Q: The target is a nuclear transport factor 2 family protein from Mycobacteriales: MGTQGAASGRHPFQCAIEAKDFDALARSLREDVVFYAPIRFQPFQGPDQALGAMALAAPAFAFQPGFRYTRSFRGGQSLALFFEAQLQGKSLEGVDLLVVDDQDKVAELRVMMRPFTALCDLVSVTGAMLESARSSPSEPREASKVALFRASQGEMFTSLSNRRSQLLEVVD

The starting design is a 77-residue minibinder: MTDEEILEKVNAKFDELSDEADEAIEDGDQEELNKLYDKAEEVVIFGGDYFVNDFIMMSQVFKRGSEVLDKIEKAQQ

Folding the sequences together gives this model.
């Protein structure tokens, strides 16, 4: 049973993902978009950081065969786009939570995913993409993705003492 | 202790858990598989949190962890 929820049309962000069109995806975002990725608490701020993270994540699963949006719900300027996908042959599901502005641009994107091992695979695959691009950039677009992603990493916070102790407890 | 040395400890723990999982799989020991799954998950969670600002090292933790967790999950009933 196909239920569209309260939403009456496909937002340009959804259309861009369905068309596997990264340029259209970038155009759907507001200049100061905030992207909350599923793998860390701190957001990517602005188009450089957000697009850099998306440039690695989209090829990992959203632009692969088998990705599809399933249900959508809209309340005011908030939009929830549920999806199913495959990553390295493993099934996953999640939701893109969008807040859009008066010009229908995405001001905030929040992504939630399950299961846990799919999140692990997402990190693994995007890390391998980054490592490969740094070692042997093959196209200008690939080099641009690496530069954007590296710029986004410099704003993360670090807490060393407590985190180290917790980790050593489980590996020693 | 350097981050590289800490990553080496993480990888060694995943190797240990993987070997223990192989034994539990051979023995059909579902209770041990459940315990090993929980242990591997903890290593992934705390290792991922520790390396959150070093995406390459974090990705290596998640790669090894996913391999161990998938093997155990495939054998769980």
């Amino acid at each position: 049973m196909g239920t569209q929820g309260a939403a009456s049309g496909r937002h340009p962000f959804q259309c861009a993902i369905e068309a596997k069109d990264f340029d259209a995806l970038a155009r759907s975002l507001r200049e100061d978009v905030v992207f909350y990725a599923p793998i860390r608490f701190q957001p990517f701020q602005g188009p450089d950081q957000a697009l850099g993270a998306m440039a690695l994540a989209a090829p990992a699963f959203a632009f692969q065969p088998g990705f599809r949006y399933t249900r959508s719900f809209r309340g005011g300027q908030s939009l929830a786009l549920f999806f199913e996908a495959q990553l390295q042959g493993k099934s996953l599901e999640g939701v893109d939570l969008l807040v859009v502005d008066d010009q229908d641009k995405v001001a905030e994107l929040r992504v939630m995913m399950r299961p846990f091992t799919a999140l692990c695979d997402l990190v693994s695959v995007t890390g391998a993409m980054l490592e490969s691009a740094r070692s042997s950039p093959s196209e200008p677009r690939e080099a641009s993705k690496v530069a954007l992603f590296r710029a986004s990493q410099g704003e993360m916070f670090t807490s060393l003492s407590n985190r180290r102790s917790q980790l050593l407890e489980v590996v020693d | 202790m350097t981050d590289e040395e800490i990553l080496e400890k993480v990888n060694a723990k995943f190797d240990e858990l993987s070997d223990e999982a192989d034994e539990a799989i051979e023995d059909g020991d579902q209770e041990e598989l459940n315990k090993l799954y929980d242990k591997a998950e903890e290593v992934v969670i705390f290792g991922g949190d520790y390396f959150v600002n070093d995406f390459i090292m974090m990705s290596q933790v998640f790669k090894r962890g996913s391999e161990v967790l998938d093997k155990i999950e495939k054998a769980q009933q």

Where do they meet?

A: Mostly along the target's helices. Binder helices 1 and 2 meet the stretch from Arg163 to Asp172, helices 2 and 3 share Phe116, and helix 3 runs past Val123 and Leu130 and reaches the strand residue Lys90. All structures and binding outcomes here are computed, not measured. Each variant is compared with the reference, the best design so far.

Q: What do the binder substitutions Phe46 to Lys and Phe55 to Tyr do to binding?

A: Predicted binding strengthens, so both enter the reference. Lys46 keeps phenylalanine's contacts with target Gln166, Leu167 and Val170. Tyr55 still lies against target Val123 and Leu130 and adds a hydrogen bond to Thr126. That bond may help, though neither substitution is tested alone. Binder Asp49 loses its salt bridge to Arg163.

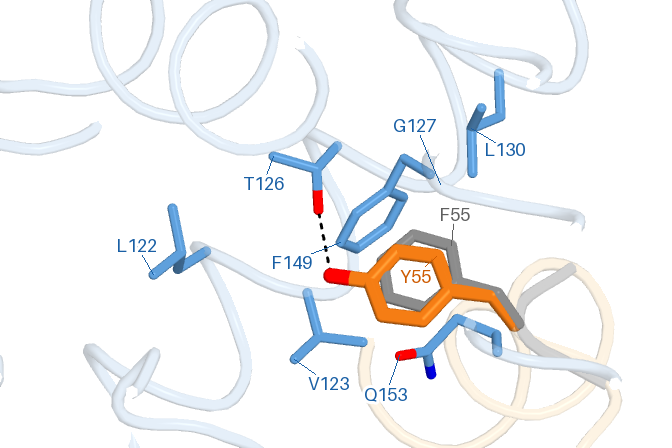
Phe55 to Tyr near Val123, Thr126 and Leu130, with the old side chain gray, the new orange and target residues blue. Here and below, any dashes link polar atoms that lie close in one sampled model; some don't hold up in repeat predictions, and the text doesn't count them.

Q: Is the binder improved by Phe51 to Leu with Ser66 to Asp?

A: It appears not; predicted binding is far worse, with no reliable pose. Phe51 only grazes target Leu167, but Ser66 hydrogen-bonds to target Asp121, which would plausibly repel an aspartate.

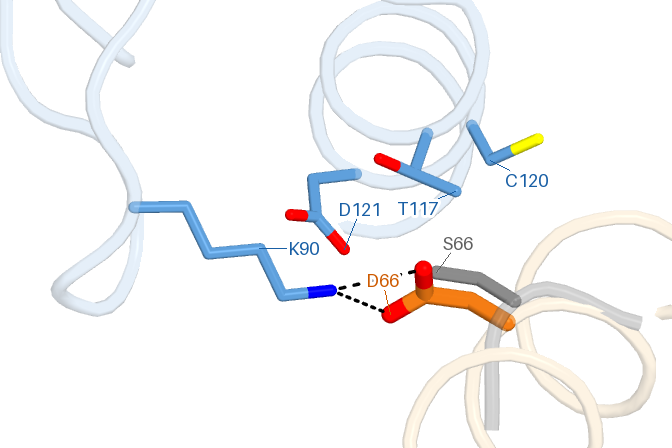
Ser66 to Asp beside target Lys90 and Asp121.

Q: True or false: Tyr37 to Lys with Ile56 to Val binds less tightly than the reference.

A: False; predicted binding is roughly equal, and neither is kept. Position 37 loses a marginal contact with target Thr117. The shorter Val56 only brushes target Glu131, where isoleucine packs, at little apparent cost.

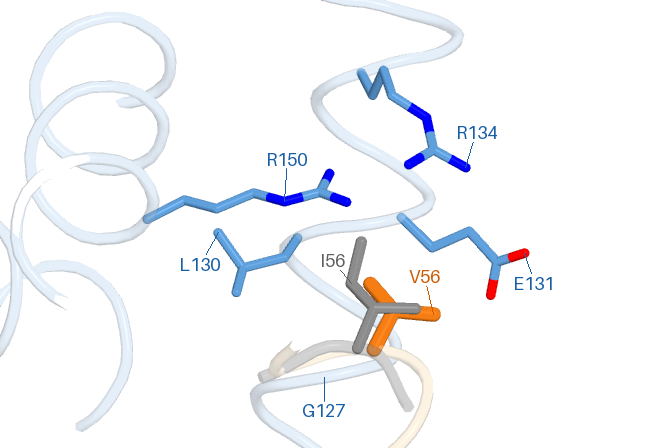
Ile56 to Val near target Leu130 and Glu131.

Q: How does Asn53 to Gln with Glu73 to His stack up?

A: Far behind in the predictions, with no dependable pose. Loop residue Asn53 skims target Phe157 and its neighbors, and Glu73 skims Thr117. Such light contacts don't explain the drop.

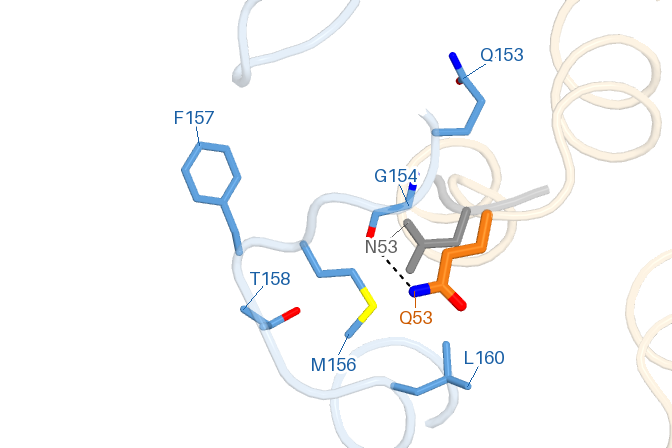
Asn53 to Gln near target Gln153, Phe157 and Leu160.

Q: What happens when the binder carries Glu42 to Met?

A: Predicted binding stays level, so Glu42 remains. Methionine touches target Val170 less than glutamate does, while binder Lys46 gains a hydrogen bond to Gln166. A more hydrophobic side chain brings no evident benefit here.

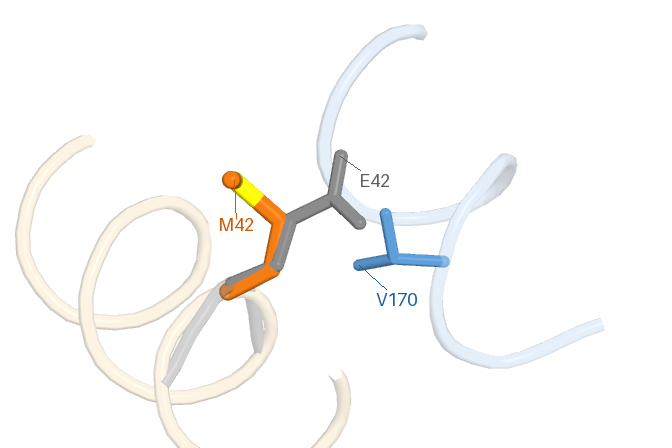
Glu42 to Met beside target Val170.

Q: What follows from Asn53 to Ile with Ser59 to Val?

A: Binding is predicted to be much weaker, and the pose is uncertain. Ser59 sits against target Val123, where a branched side chain may not fit, but the loop substitution could also be responsible.

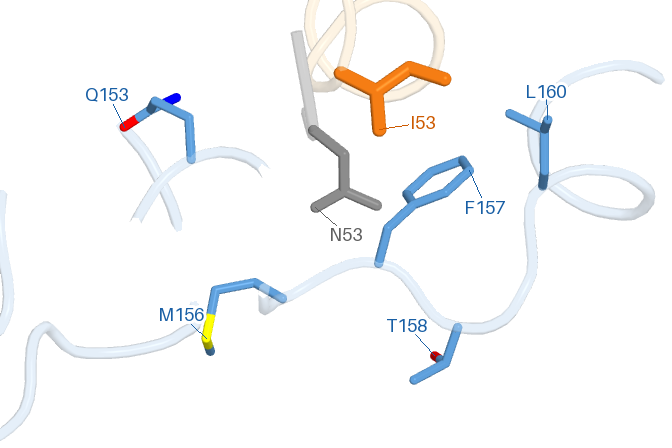
Asn53 to Ile near target Met156, Phe157 and Leu160.

Q: Do Glu42 to Val and Asp49 to Gln improve the binder?

A: Apparently not; predicted binding falls sharply, without a credible pose. The original residues rest on target Val170 and Arg163. Valine suits helices poorly, and glutamine removes a negative charge near that arginine; either might matter.

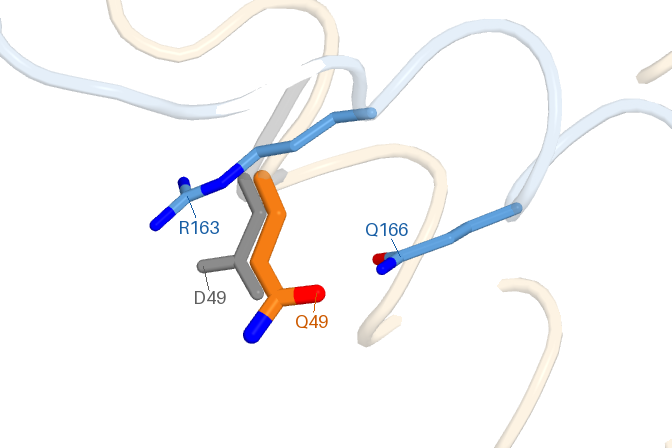
Asp49 to Gln near target Arg163 and Gln166.

Q: True or false: Ile6 to Trp with Asn53 to Val weakens binding.

A: False; the prediction is about level, and the reference stands. In helix 1, Trp6 extends isoleucine's contact with target Arg164 to Leu167 and Leu168, while Val53 only grazes Gln153. Broader contact need not mean a better design.

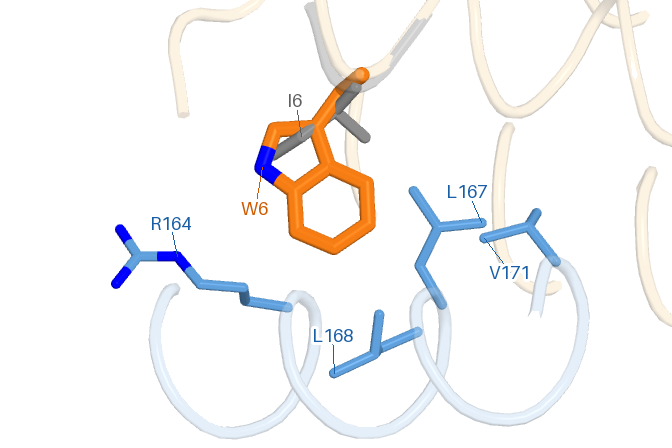
Ile6 to Trp against target Arg164, Leu167 and Leu168.

Q: Where does Glu41 to Gln with Val52 to Ile stand?

A: Ahead on predicted binding, and both are carried forward. Gln41 still packs against target Phe116, and a neutral amide may suit that ring better than a charge. Ile52, like valine, scarcely reaches target Arg163. The contacts don't settle which helps.

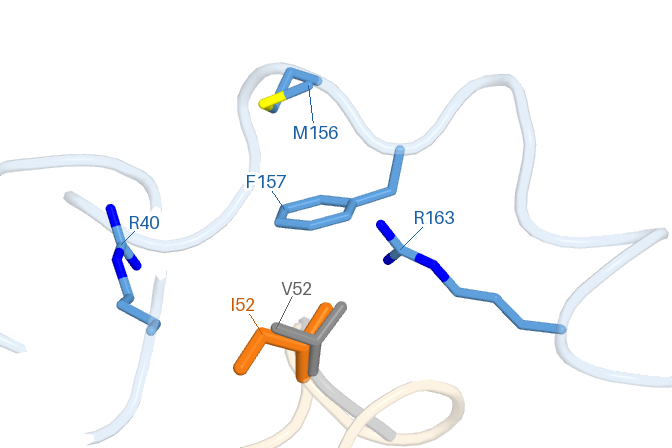
Val52 to Ile near target Met156, Phe157 and Arg163.

Q: What happens with Val43 to Ala and Ile56 to Pro?

A: Predicted binding deteriorates badly, leaving no trustworthy pose. Val43 covers target Val170 and Val171, and Ile56 meets Leu130 and Glu131. Alanine offers less hydrophobic surface, and proline may distort helix 3.

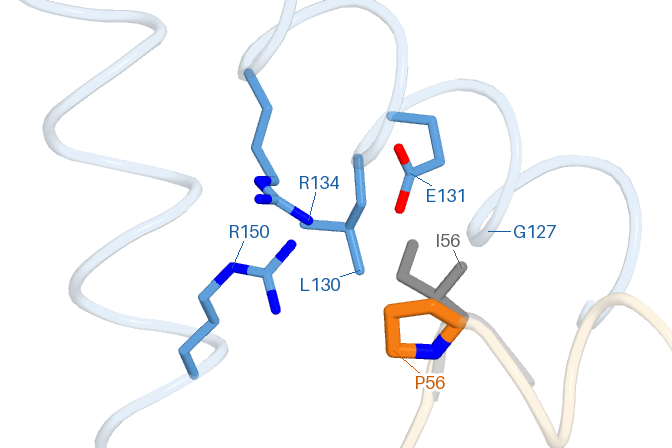
Ile56 to Pro near target Leu130 and Glu131.

Q: What is the effect of Tyr55 to Ser with Leu69 to Tyr?

A: Binding is computed to be far weaker, with the pose unresolved. Serine removes the ring lying along target Val123 to Leu130, and probably cannot reach Thr126. Tyrosine may crowd target Phe116 and Thr117, where Leu69 sits.

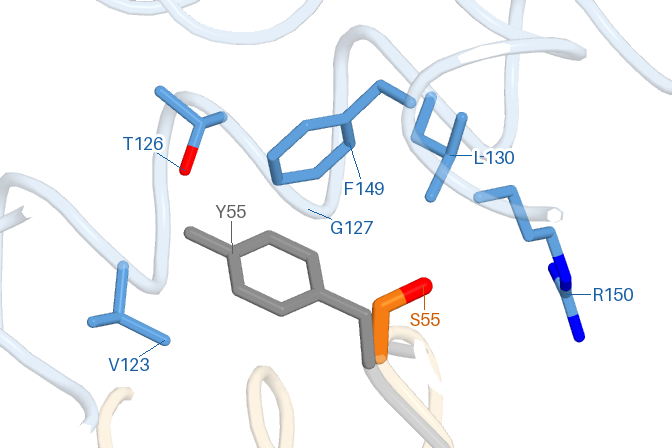
Tyr55 to Ser, laid onto the earlier design's pose, near target Val123, Thr126 and Leu130.

Q: Does Lys13 to Arg with Leu69 to Val make a better binder?

A: It seems not; predicted binding drops steeply, and no pose is convincing. Lys13 rests on target Val171, and arginine keeps its charge. Both variants replacing Leu69 fare badly, suggesting that leucine's shape suits target Phe116, though each includes another substitution.

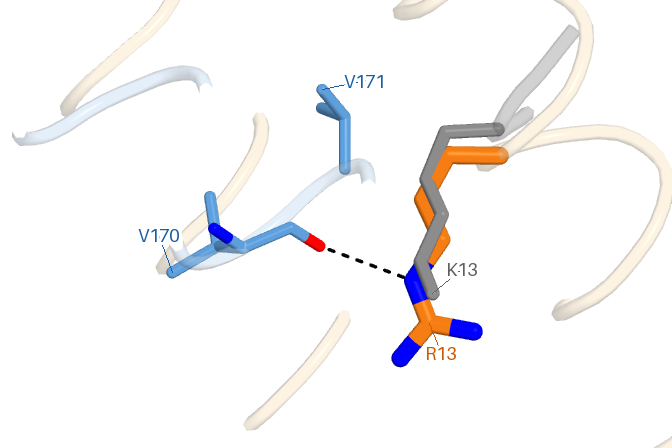
Lys13 to Arg near target Val170 and Val171.

Q: True or false: Asp70 to Thr binds less tightly than the reference.

A: False; it is predicted to bind more tightly and becomes the reference. Asp70 forms a salt bridge with target Lys90 but lies near the like-charged Asp121. Threonine hydrogen-bonds to Lys90 and packs against it, and binder Glu73 gains a hydrogen bond to Thr117. Relieving repulsion probably outweighs losing the salt bridge.

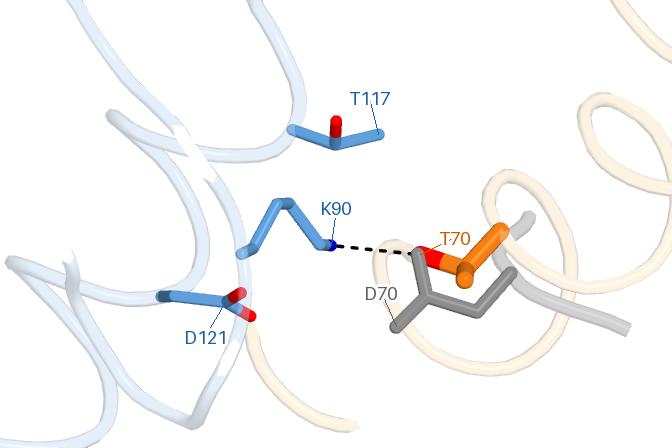
Asp70 to Thr near target Lys90, Thr117 and Asp121.

Q: How does Asp38 to Gly with Gln60 to Lys compare?

A: It comes out ahead in the predictions, and both are kept. Neither original residue contacts the target consistently, nor does Gly38. Lys60 forms a salt bridge with target Glu131, the likelier source of the gain, although the pair is not separated.

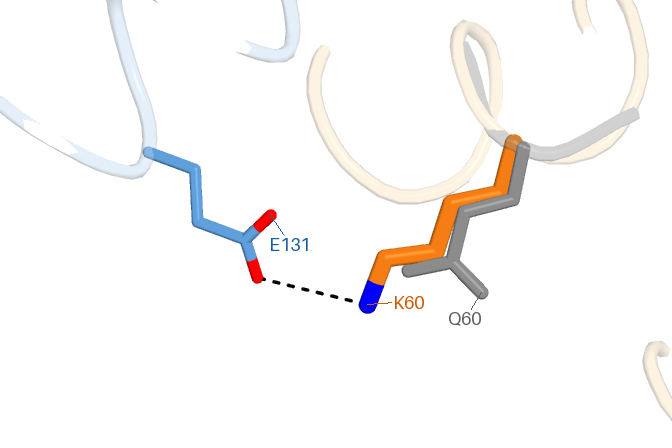
Gln60 to Lys beside target Glu131.

Q: What happens with Val43 to Ile and Ser66 to Asp?

A: Predicted binding worsens greatly. Ile43 touches target Val170 as well as Val171. Asp66 trades serine's hydrogen bonds to target Lys90 and Asp121 for a salt bridge with Lys90, putting its charge near Asp121. Repulsion there would fit both Asp66 variants and the gain from removing Asp70.

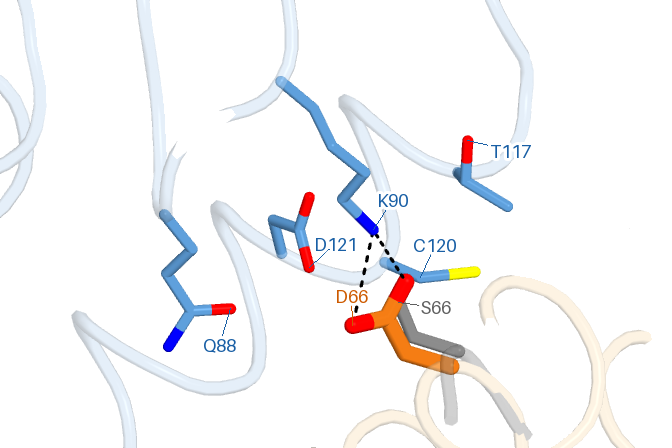
Ser66 to Asp near target Lys90, Cys120 and Asp121.

Q: What do Met1 to Gln and Lys63 to Asn do to binding?

A: Predicted binding is essentially unchanged, so neither is adopted. Position 1 grazes target Arg164 and Leu168 either way. Asn63 keeps the contact with target Ser124 and adds a hydrogen bond, while binder Asp49 loses a backbone hydrogen bond to Arg163, perhaps offsetting it.

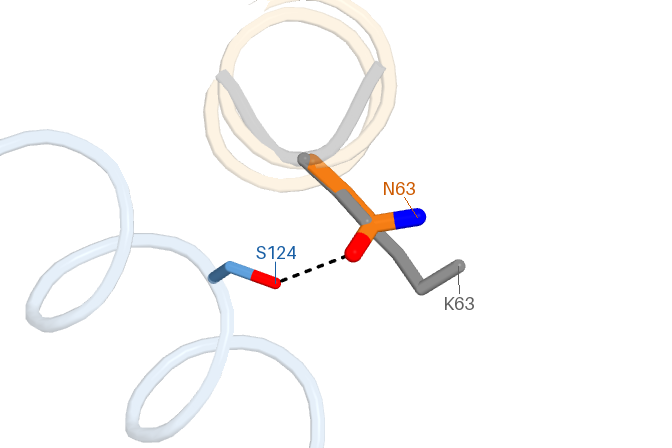
Lys63 to Asn beside target Ser124.

Q: Which design is best overall?

A: The one combining Gly38, Gln41, Lys46, Ile52, Tyr55, Lys60 and Thr70. It has a confidently modelled interface and is predicted to bind far better than the start.

Its sequence is: MTDEEILEKVNAKFDELSDEADEAIEDGDQEELNKLYGKAQEVVIKGGDYFINDYIMMSKVFKRGSEVLTKIEKAQQ

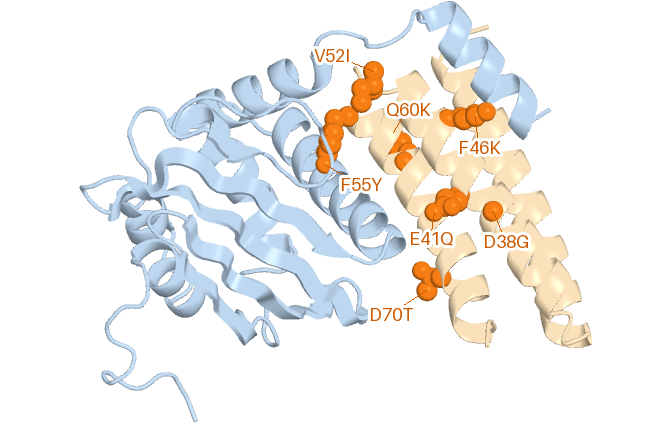
The final complex, target pale blue and binder pale orange, with side chains that differ from the start as orange spheres.

Q: What does this target want from a binder?

A: The predictions favor hydrophobic packing bordered by well-matched polar groups. Binder Tyr55 and Phe62 supply rings against target Val123, with Tyr55 also bonding to Thr126. Leu69 and neutral Gln41 meet target Phe116, while Val43, Lys46 and Tyr50 cover the patch from Leu167 to Val171. A positive residue at binder position 60 suits target Glu131, and small, uncharged hydroxyl side chains at 66 and 70 suit the Lys90 and Asp121 pair.

The predictions disfavor aspartate near target Asp121, even when it can pair with Lys90. Less certainly, since those substitutions come in pairs, they argue against shrinking Tyr55, replacing Val43 or Leu69, enlarging Ser59, or putting proline at position 56.